Interviewer: The target is an alpha/beta fold hydrolase from Nocardioides, possibly a single domain of it: MDIILIPGLWLTAPSWDSVAGGLEKAGHVPHALTLPGMHSPDGRRHGVTRQDHVDAVVAAVDAVDGGRPVLLVGHSMGGVLAWAAAAERLDRVSGVVFVASEPAVPEQSASMFPVVGDDVPLPPWGFFDDEMVADLDDDLRSRIRDEAVPSPVRAVTDGLSFDGGEGDRLHDLPVTMVTAEYDAAQLQQWVAAGESGTEEIARLRAVTWVDLHSGHWPQYSRVDDTVDAVLGAVLRA

The starting binder is a nanobody: EVQLVESGGGLVQAGGSLRLSCVASGIISYLNVMAWYRQPPGNERDWVATIHRFGSLYADSVKGRFTVSRDNAKNTLYLQMNSLEPEDTATYYCWDEDKDIWGQGTLVTVSS

The predicted pose of the binder on its target:
Amino acid sequence: MDIILIPGLWLTAPSWDSVAGGLEKAGHVPHALTLPGMHSPDGRRHGVTRQDHVDAVVAAVDAVDGGRPVLLVGHSMGGVLAWAAAAERLDRVSGVVFVASEPAVPEQSASMFPVVGDDVPLPPWGFFDDEMVADLDDDLRSRIRDEAVPSPVRAVTDGLSFDGGEGDRLHDLPVTMVTAEYDAAQLQQWVAAGESGTEEIARLRAVTWVDLHSGHWPQYSRVDDTVDAVLGAVLRA
Amino acid sequence: EVQLVESGGGLVQAGGSLRLSCVASGIISYLNVMAWYRQPPGNERDWVATIHRFGSLYADSVKGRFTVSRDNAKNTLYLQMNSLEPEDTATYYCWDEDKDIWGQGTLVTVSS
């Protein structure tokens, strides 16, 4: 199966290398992306939009020959991109996996992270809540820091506009929620309570929950478990 | 409707510490954006700190002295205030940004 791997903020295609290796061993074809503005730490990010990032995911879907169905796997903010891209390509996308991520239709907002000009650099590790980074030892923290590239500011601040399509088909897609720093029971409790940010989750009609009990970057800290979650999603797609 | 109730305010001498609590009557999810504001006597409300799913942000005037945290199991937001100064004297308010709900406030008085 063709599997498109979408990094979150600060990350590029190499952040998926270990997971992609596991998927290849299982006989699948992973396609890890580097999004617009992320090819170099010194690259130009001025004017790069969140929609440009969505368009890059859509282009990756379209590039899969023969019109074959594809699985989208998004980490963190990459899951938001996956959801928007799935909405644009409902006839091509057979499922979506959210790794430390949730489906959402983002609104225009201020950056939740410190901004430097047109860049949102990876913050110091002390910025993040303990649960997010608890499973990152010194070696993993150094690897992530060395591999990180600033994200375009508009990739964090822009809103998106899309819907579920005819017959609300988007919310019929097989979805796998890979929960990380909080668990599936907590998230489902928030959904049942109607908490802000759970609106898209509440509309899903074919959801599978996979609990890692990891930090925010299981593609680094929980590689085998992340591969297993994606392989499970391939079977349901 | 969720209601927010602050507590832990009081009179403290300069250099002292206080811990404020904000208890919600309903669920506070990890996904919520919550904040602390303060209103010094005779002044406007000033932003103090924000907590969101990835981390916390602080006003320059409180960085290194104040820490915001939350306990989702108890539906409670905290503000740990250390090295208090007379300029920290204010009514402190908890705010749920997503629901646009404010607490009633708790008074902190820092004497010199």

Where do they meet?

Designer: Every structure and outcome here is predicted, with no binding measurements behind it. Numbering is sequential along each chain, not by an antibody scheme, and residues above 100 in this discussion are the target's. The binder's CDR1 lies against Tyr182, Trp190 and Glu195, CDR2 against Met112, Phe113, Phe127 and Met132, and CDR3 against Glu195 and Ser196.

Interviewer: What happens with Leu31Phe, His52Asn and Asp98Tyr together?

Designer: Predicted affinity rises, making this the incumbent. In CDR1, Leu31 touches only Trp190, whereas the larger phenylalanine also reaches Glu102, Tyr182, Leu187, Gly197 and Thr198. Asn52 in CDR2 keeps histidine's hydrogen bond to the Met112 backbone but loses Phe127, and position 98 in CDR3 still rests on Ser196. Fuller packing at 31 is a plausible cause, though it is not isolated.

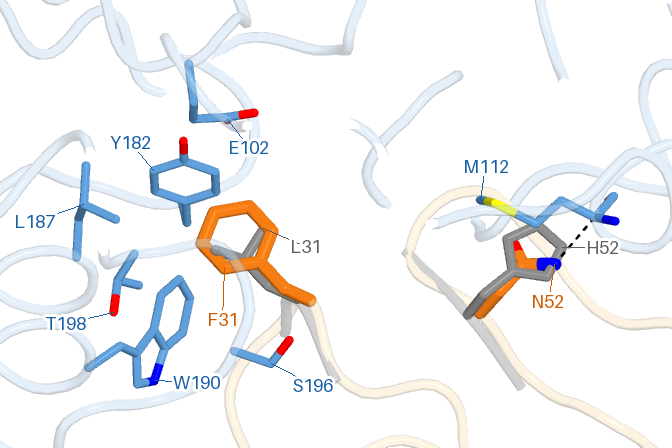
Leu31Phe and His52Asn near Trp190 and Met112, with old side chains gray, new ones orange and target residues blue. In every panel, a dashed line is a polar contact in that particular model; some don't hold up in repeat predictions, and the text doesn't count them.

Interviewer: And Gly55Ala in CDR2?

Designer: It is inferior by the score. Glycine only grazes Phe127 and Asp129. Alanine presses on Phe127, while the binder's Asn52 loses its hydrogen bond and Phe54 loses contact with Met112. Even a methyl group may displace this loop.

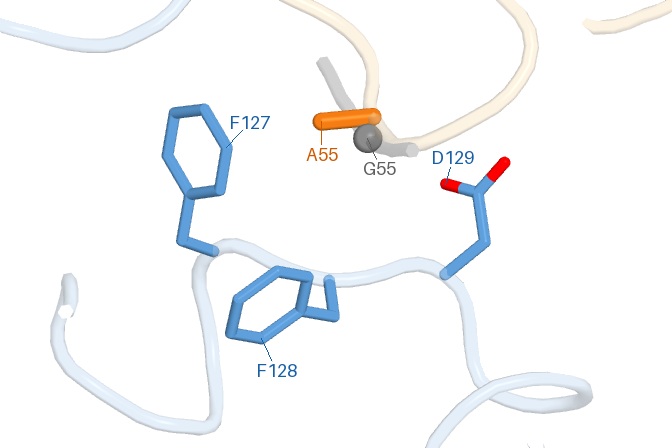
Gly55Ala beside target Phe127, Phe128 and Asp129.

Interviewer: What about Lys99Asn in CDR3?

Designer: Predicted binding is essentially unchanged, so the incumbent stays. In this model lysine hardly reaches Glu195, and asparagine only brushes Ser196. The binder's Ser29 loses a backbone hydrogen bond to Glu195, apparently at little cost.

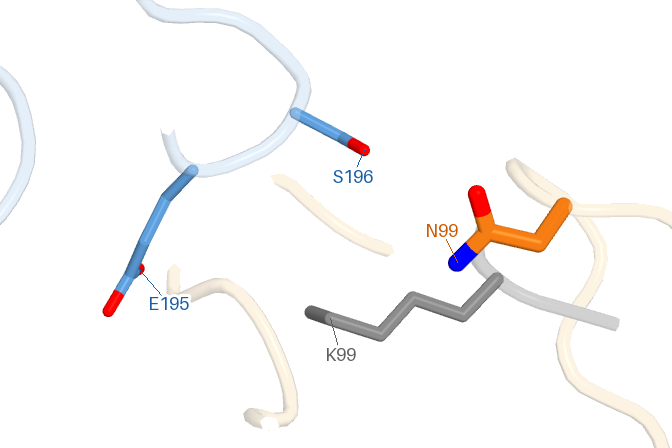
Lys99Asn near target Glu195 and Ser196.

Interviewer: How does Phe54Leu fare?

Designer: Predicted affinity falls sharply. This CDR2 phenylalanine nestles among Met112, Phe113, Met132 and His216, and its backbone hydrogen-bonds to that of Asp129. Leucine retains only Phe113 and Met132. The binder's Thr50 gains Met112, but Asn52 loses its bond there. A smaller, branched side chain probably underfills the pocket.

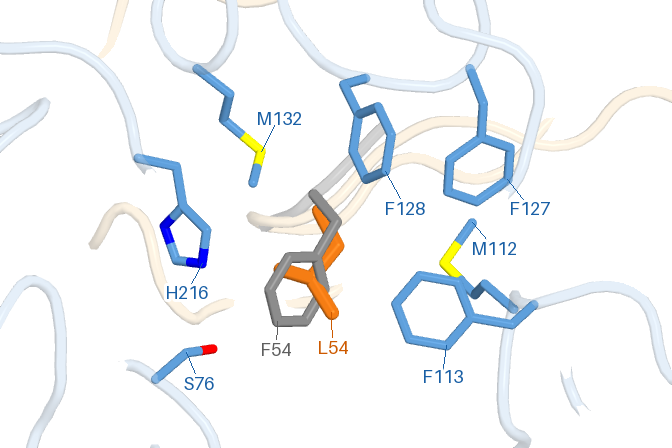
Phe54Leu among target Met112, Phe113, Met132 and His216.

Interviewer: And Gly55Glu?

Designer: It is far inferior by the score. No reliable pose emerges, so there are no new contacts to read. My inference is that glutamate is too bulky beside Phe127, and its charge may also repel Asp129.

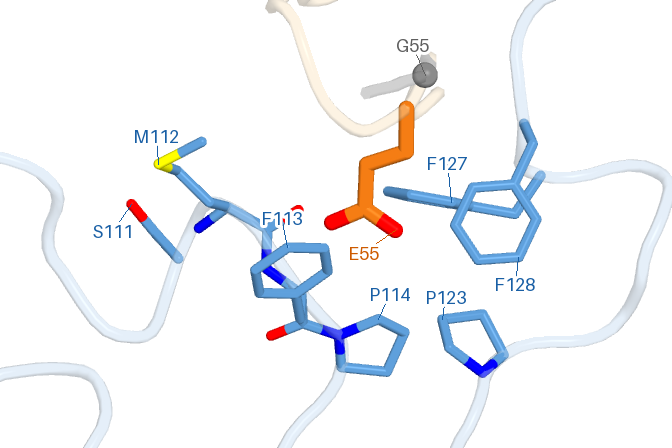
Gly55Glu laid onto the earlier design's pose, near target Met112, Phe113 and Phe127.

Interviewer: What does the reversion Tyr98Asp do?

Designer: Predicted binding stays about level, and the incumbent stands. Either side chain rests on Ser196, although Ser29 again loses its backbone bond to Glu195. This suggests that the first round's gain comes from position 31, position 52 or both.

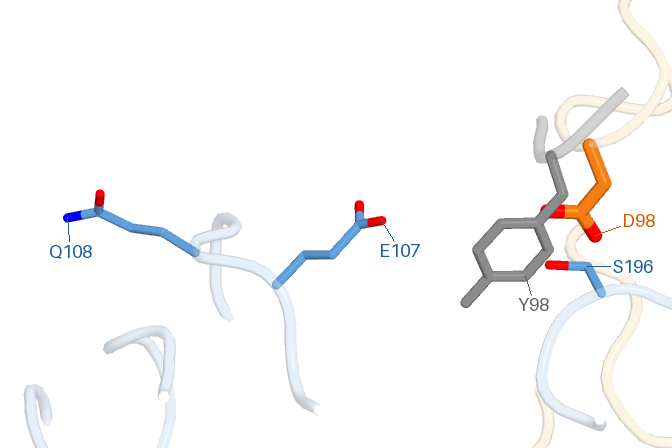
Tyr98Asp near target Gln108 and Ser196.

Interviewer: What of Phe54His?

Designer: It is predicted to weaken binding greatly. Histidine keeps Phe113 and the backbone bond to Asp129, but lets go of Met112, Met132 and His216. As with leucine, Thr50 gains Met112 and Asn52 loses its bond. The pocket seems to want both size and hydrophobicity, which a small polar ring cannot supply.

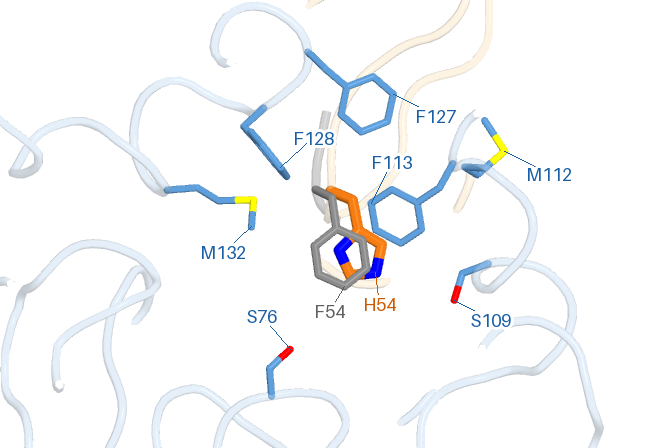
Phe54His among target Met112, Phe113 and Met132.

Interviewer: And Tyr98Asn?

Designer: This is superior by the score and becomes the incumbent. Asparagine keeps the contact with Ser196 and adds a hydrogen bond to it. Neither tyrosine nor aspartate makes that bond, so a well-placed neutral amide may be what helps.

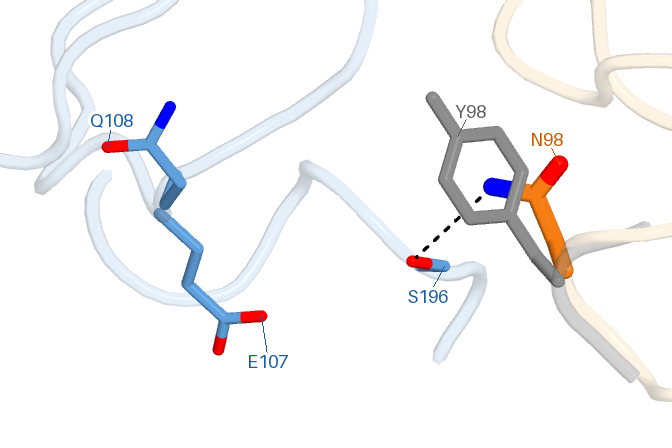
Tyr98Asn near target Glu107, Gln108 and Ser196.

Interviewer: How does Gly55Ala behave in this background?

Designer: Predicted binding is again reduced. Glycine skims Phe127, Phe128 and Asp129, while alanine sits against Phe127. No other contacts are lost this time, so they explain little. The loop may need glycine's backbone flexibility as well as its small size.

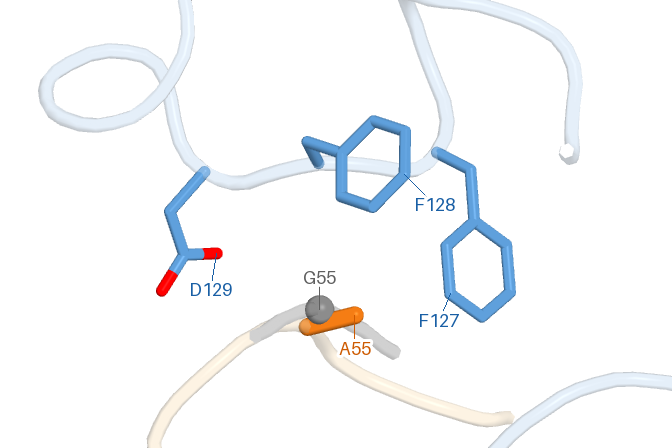
Gly55Ala next to target Phe127, Phe128 and Asp129.

Interviewer: What about Ser29Met, Phe31Lys and Asn98Thr?

Designer: Predicted affinity drops steeply, and the model finds no dependable pose. In the incumbent, Ser29 lies on Trp190 and Glu195, Phe31 fills the patch around Leu187, and Asn98 bonds to Ser196. Putting a charge in that largely hydrophobic patch could be costly, but any of these mutations may contribute.

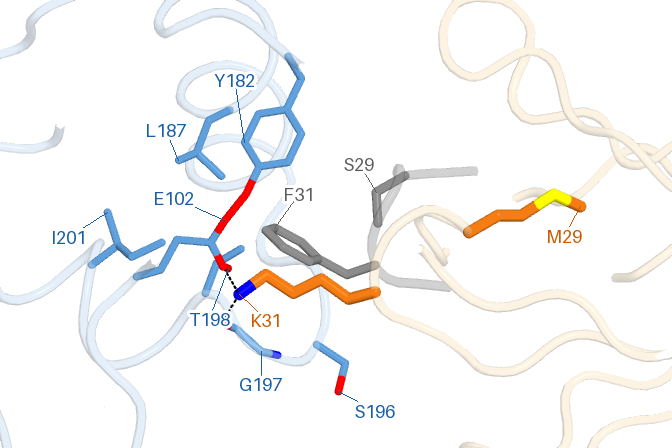
Phe31Lys and Ser29Met, with target Glu102, Tyr182 and Leu187.

Interviewer: And Tyr30Gly in CDR1?

Designer: It is predicted to strengthen binding, and it is carried forward. Tyrosine's packing on Glu181, Tyr182 and Trp190 gives way to a backbone hydrogen bond with Tyr182. Phe31 gains Gly197 and the framework's Asn72 reaches Trp190, though Asn98 loses its hydrogen bond. Removing the ring perhaps lets the loop settle more comfortably.

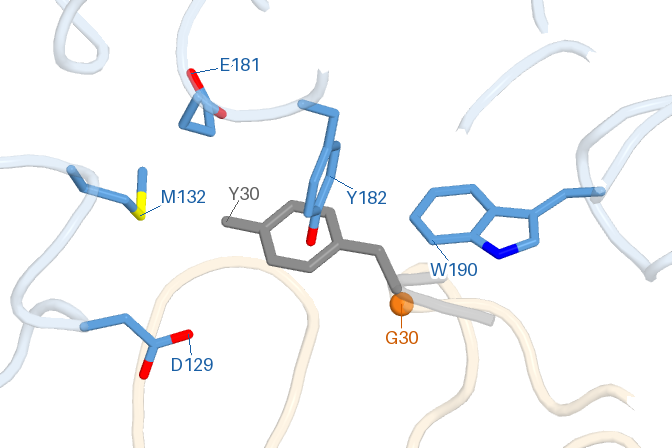
Tyr30Gly near target Glu181, Tyr182 and Trp190.

Interviewer: What follows from Gly30Lys, Val33Ile and Asn52Phe?

Designer: Predicted binding is improved, giving a new incumbent. Lys30 trades glycine's backbone bond for salt bridges to Asp129 and Glu131, and lies along Tyr182 and Trp190. Ile33 in CDR1 reaches Gln108, Ser109 and Met112, where valine has no lasting contact. Phe52 gives up asparagine's hydrogen bond but covers Ser109, Met112, Phe113 and Phe127.

Elsewhere, the binder's Leu57 gains Met112 and Asn98 recovers its bond, while Phe31 loses Gly197 and Phe54 loses Met112 and its backbone bond. Charge pairing and hydrophobic burial probably outweigh those losses, but no single mutation can take the credit.

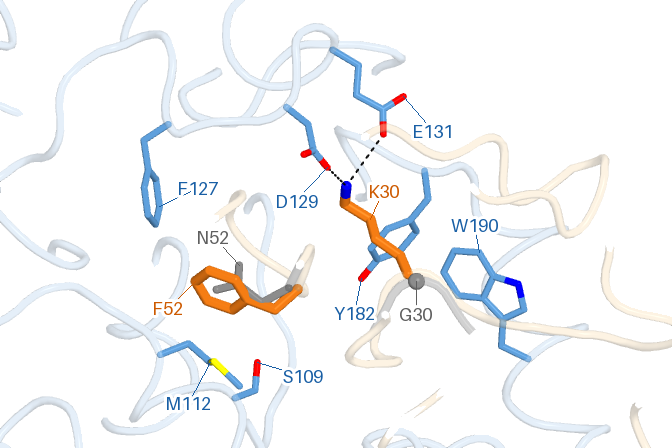
Asn52Phe and Gly30Lys, with target Met112, Phe127, Asp129 and Glu131.

Interviewer: And Ile27Arg, Lys30Asn and Phe31Arg, all in CDR1?

Designer: By the score this is far inferior, with no trustworthy pose. The mutations remove the isoleucine lying on Gln189, Ala193 and Glu195, the lysine making those salt bridges, and the ring beside Trp190. A positive charge at 31 again accompanies a large setback, though again with other mutations.

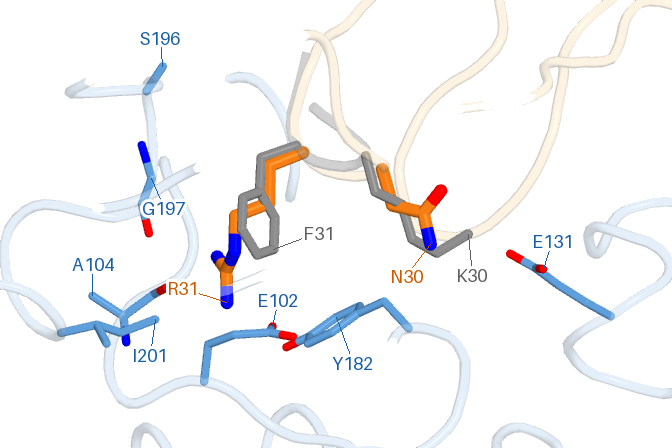
Phe31Arg and Lys30Asn laid onto the earlier design's pose, near target Glu102, Glu131 and Tyr182.

Interviewer: How about Phe52Pro, Arg53Ile and Ser56Ala in CDR2?

Designer: Predicted binding is greatly reduced. Proline keeps only Met112. Isoleucine touches Pro106 and Ser109 but cannot replace arginine's salt bridges to Glu102 and Glu181. Serine's backbone bond to Phe127 disappears with alanine. The binder's Phe31 also loses Tyr182, and Leu57 loses Pro114. Lost packing, lost charge pairing and loop distortion could all matter.

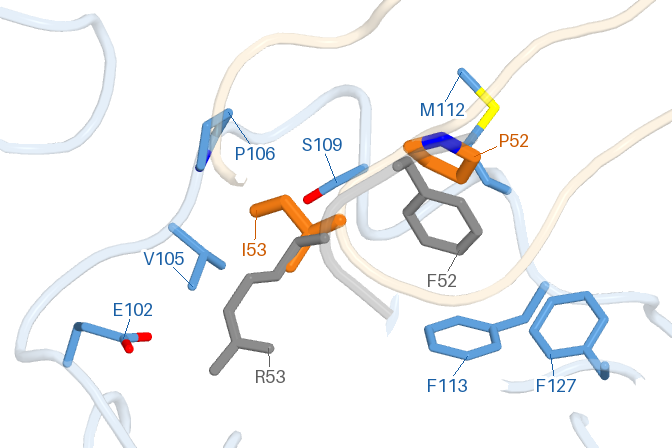
Arg53Ile and Phe52Pro near target Glu102, Pro106, Ser109 and Met112.

Interviewer: And Phe31Trp, Ile51His and Ser56Ile?

Designer: Predicted affinity falls. Tryptophan adds Pro106 and Gly197 but loses Tyr182. In CDR2, His51 hydrogen-bonds to Asp129, which isoleucine scarcely reaches, and Ile56 preserves the backbone bond to Phe127. Meanwhile Ile33 loses Ser109 and Leu57 loses Pro114. The added bulk may unseat neighbors, but the contacts give no clear explanation.

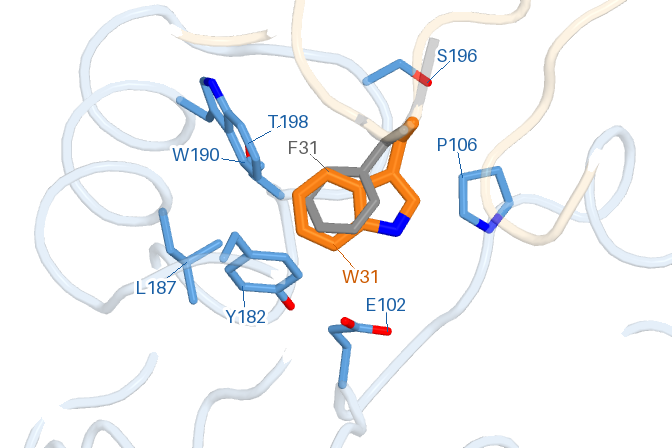
Phe31Trp among target Pro106, Tyr182, Leu187 and Trp190.

Interviewer: What about Met34Leu, Phe52Asn and Lys99Arg?

Designer: The combination is predicted to weaken binding. Position 34 in CDR1 has no stable target contact either way, and Arg99 keeps the salt bridge that lysine makes to Glu195 in this incumbent. Asn52 restores the bond to the Met112 backbone but abandons Ser109, Phe113 and Phe127, and Ile33 loses its target contacts. Phe54 regains Met112 and its backbone bond, and Ser29 gains a bond to Glu195. I infer that these do not repay the lost packing.

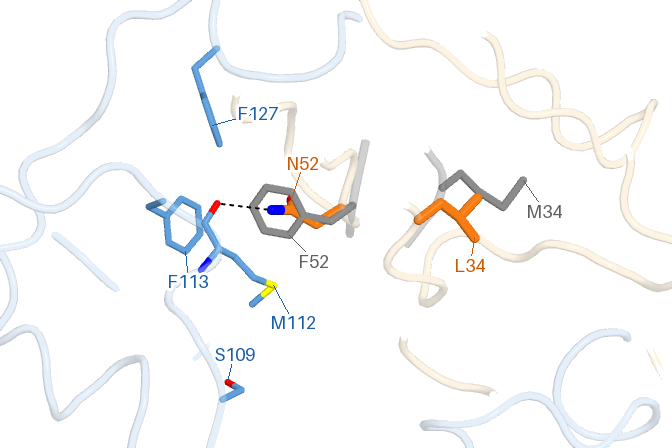
Phe52Asn and Met34Leu, with target Ser109, Met112, Phe113 and Phe127.

Interviewer: Which design is best overall?

Designer: The incumbent from round twelve, which carries Tyr30Lys, Leu31Phe, Val33Ile, His52Phe and Asp98Asn. It is far superior to the start by the score, and its interface is confidently predicted.

Its sequence is: EVQLVESGGGLVQAGGSLRLSCVASGIISKFNIMAWYRQPPGNERDWVATIFRFGSLYADSVKGRFTVSRDNAKNTLYLQMNSLEPEDTATYYCWDENKDIWGQGTLVTVSS

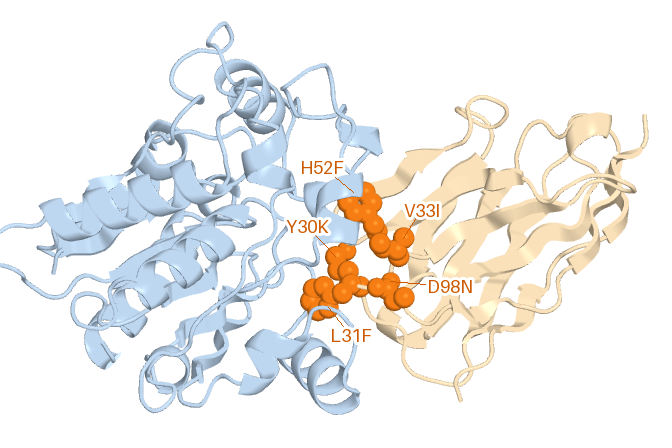
The whole final complex, with the target pale blue, the binder pale orange and side chains that differ from the start as orange spheres.

Interviewer: So what does this target want from a binder?

Designer: The predictions favor hydrophobic packing on two patches. Binder Phe31 covers the one around Tyr182, Leu187 and Trp190, while Ile33, Phe52 and Phe54 cover the one around Met112, Phe113, Phe127 and Met132. The evidence is cleanest for phenylalanine at 54.

They also favor positive side chains facing the target's acids, with Lys30 at Asp129 and Glu131 and Arg53 at Glu102 and Glu181, plus asparagine at 98 beside Ser196. Position 99 appears tolerant. They argue against tyrosine at 30, smaller or polar residues at 54 and replacing glycine at 55, and, less certainly, against a positive charge at 31.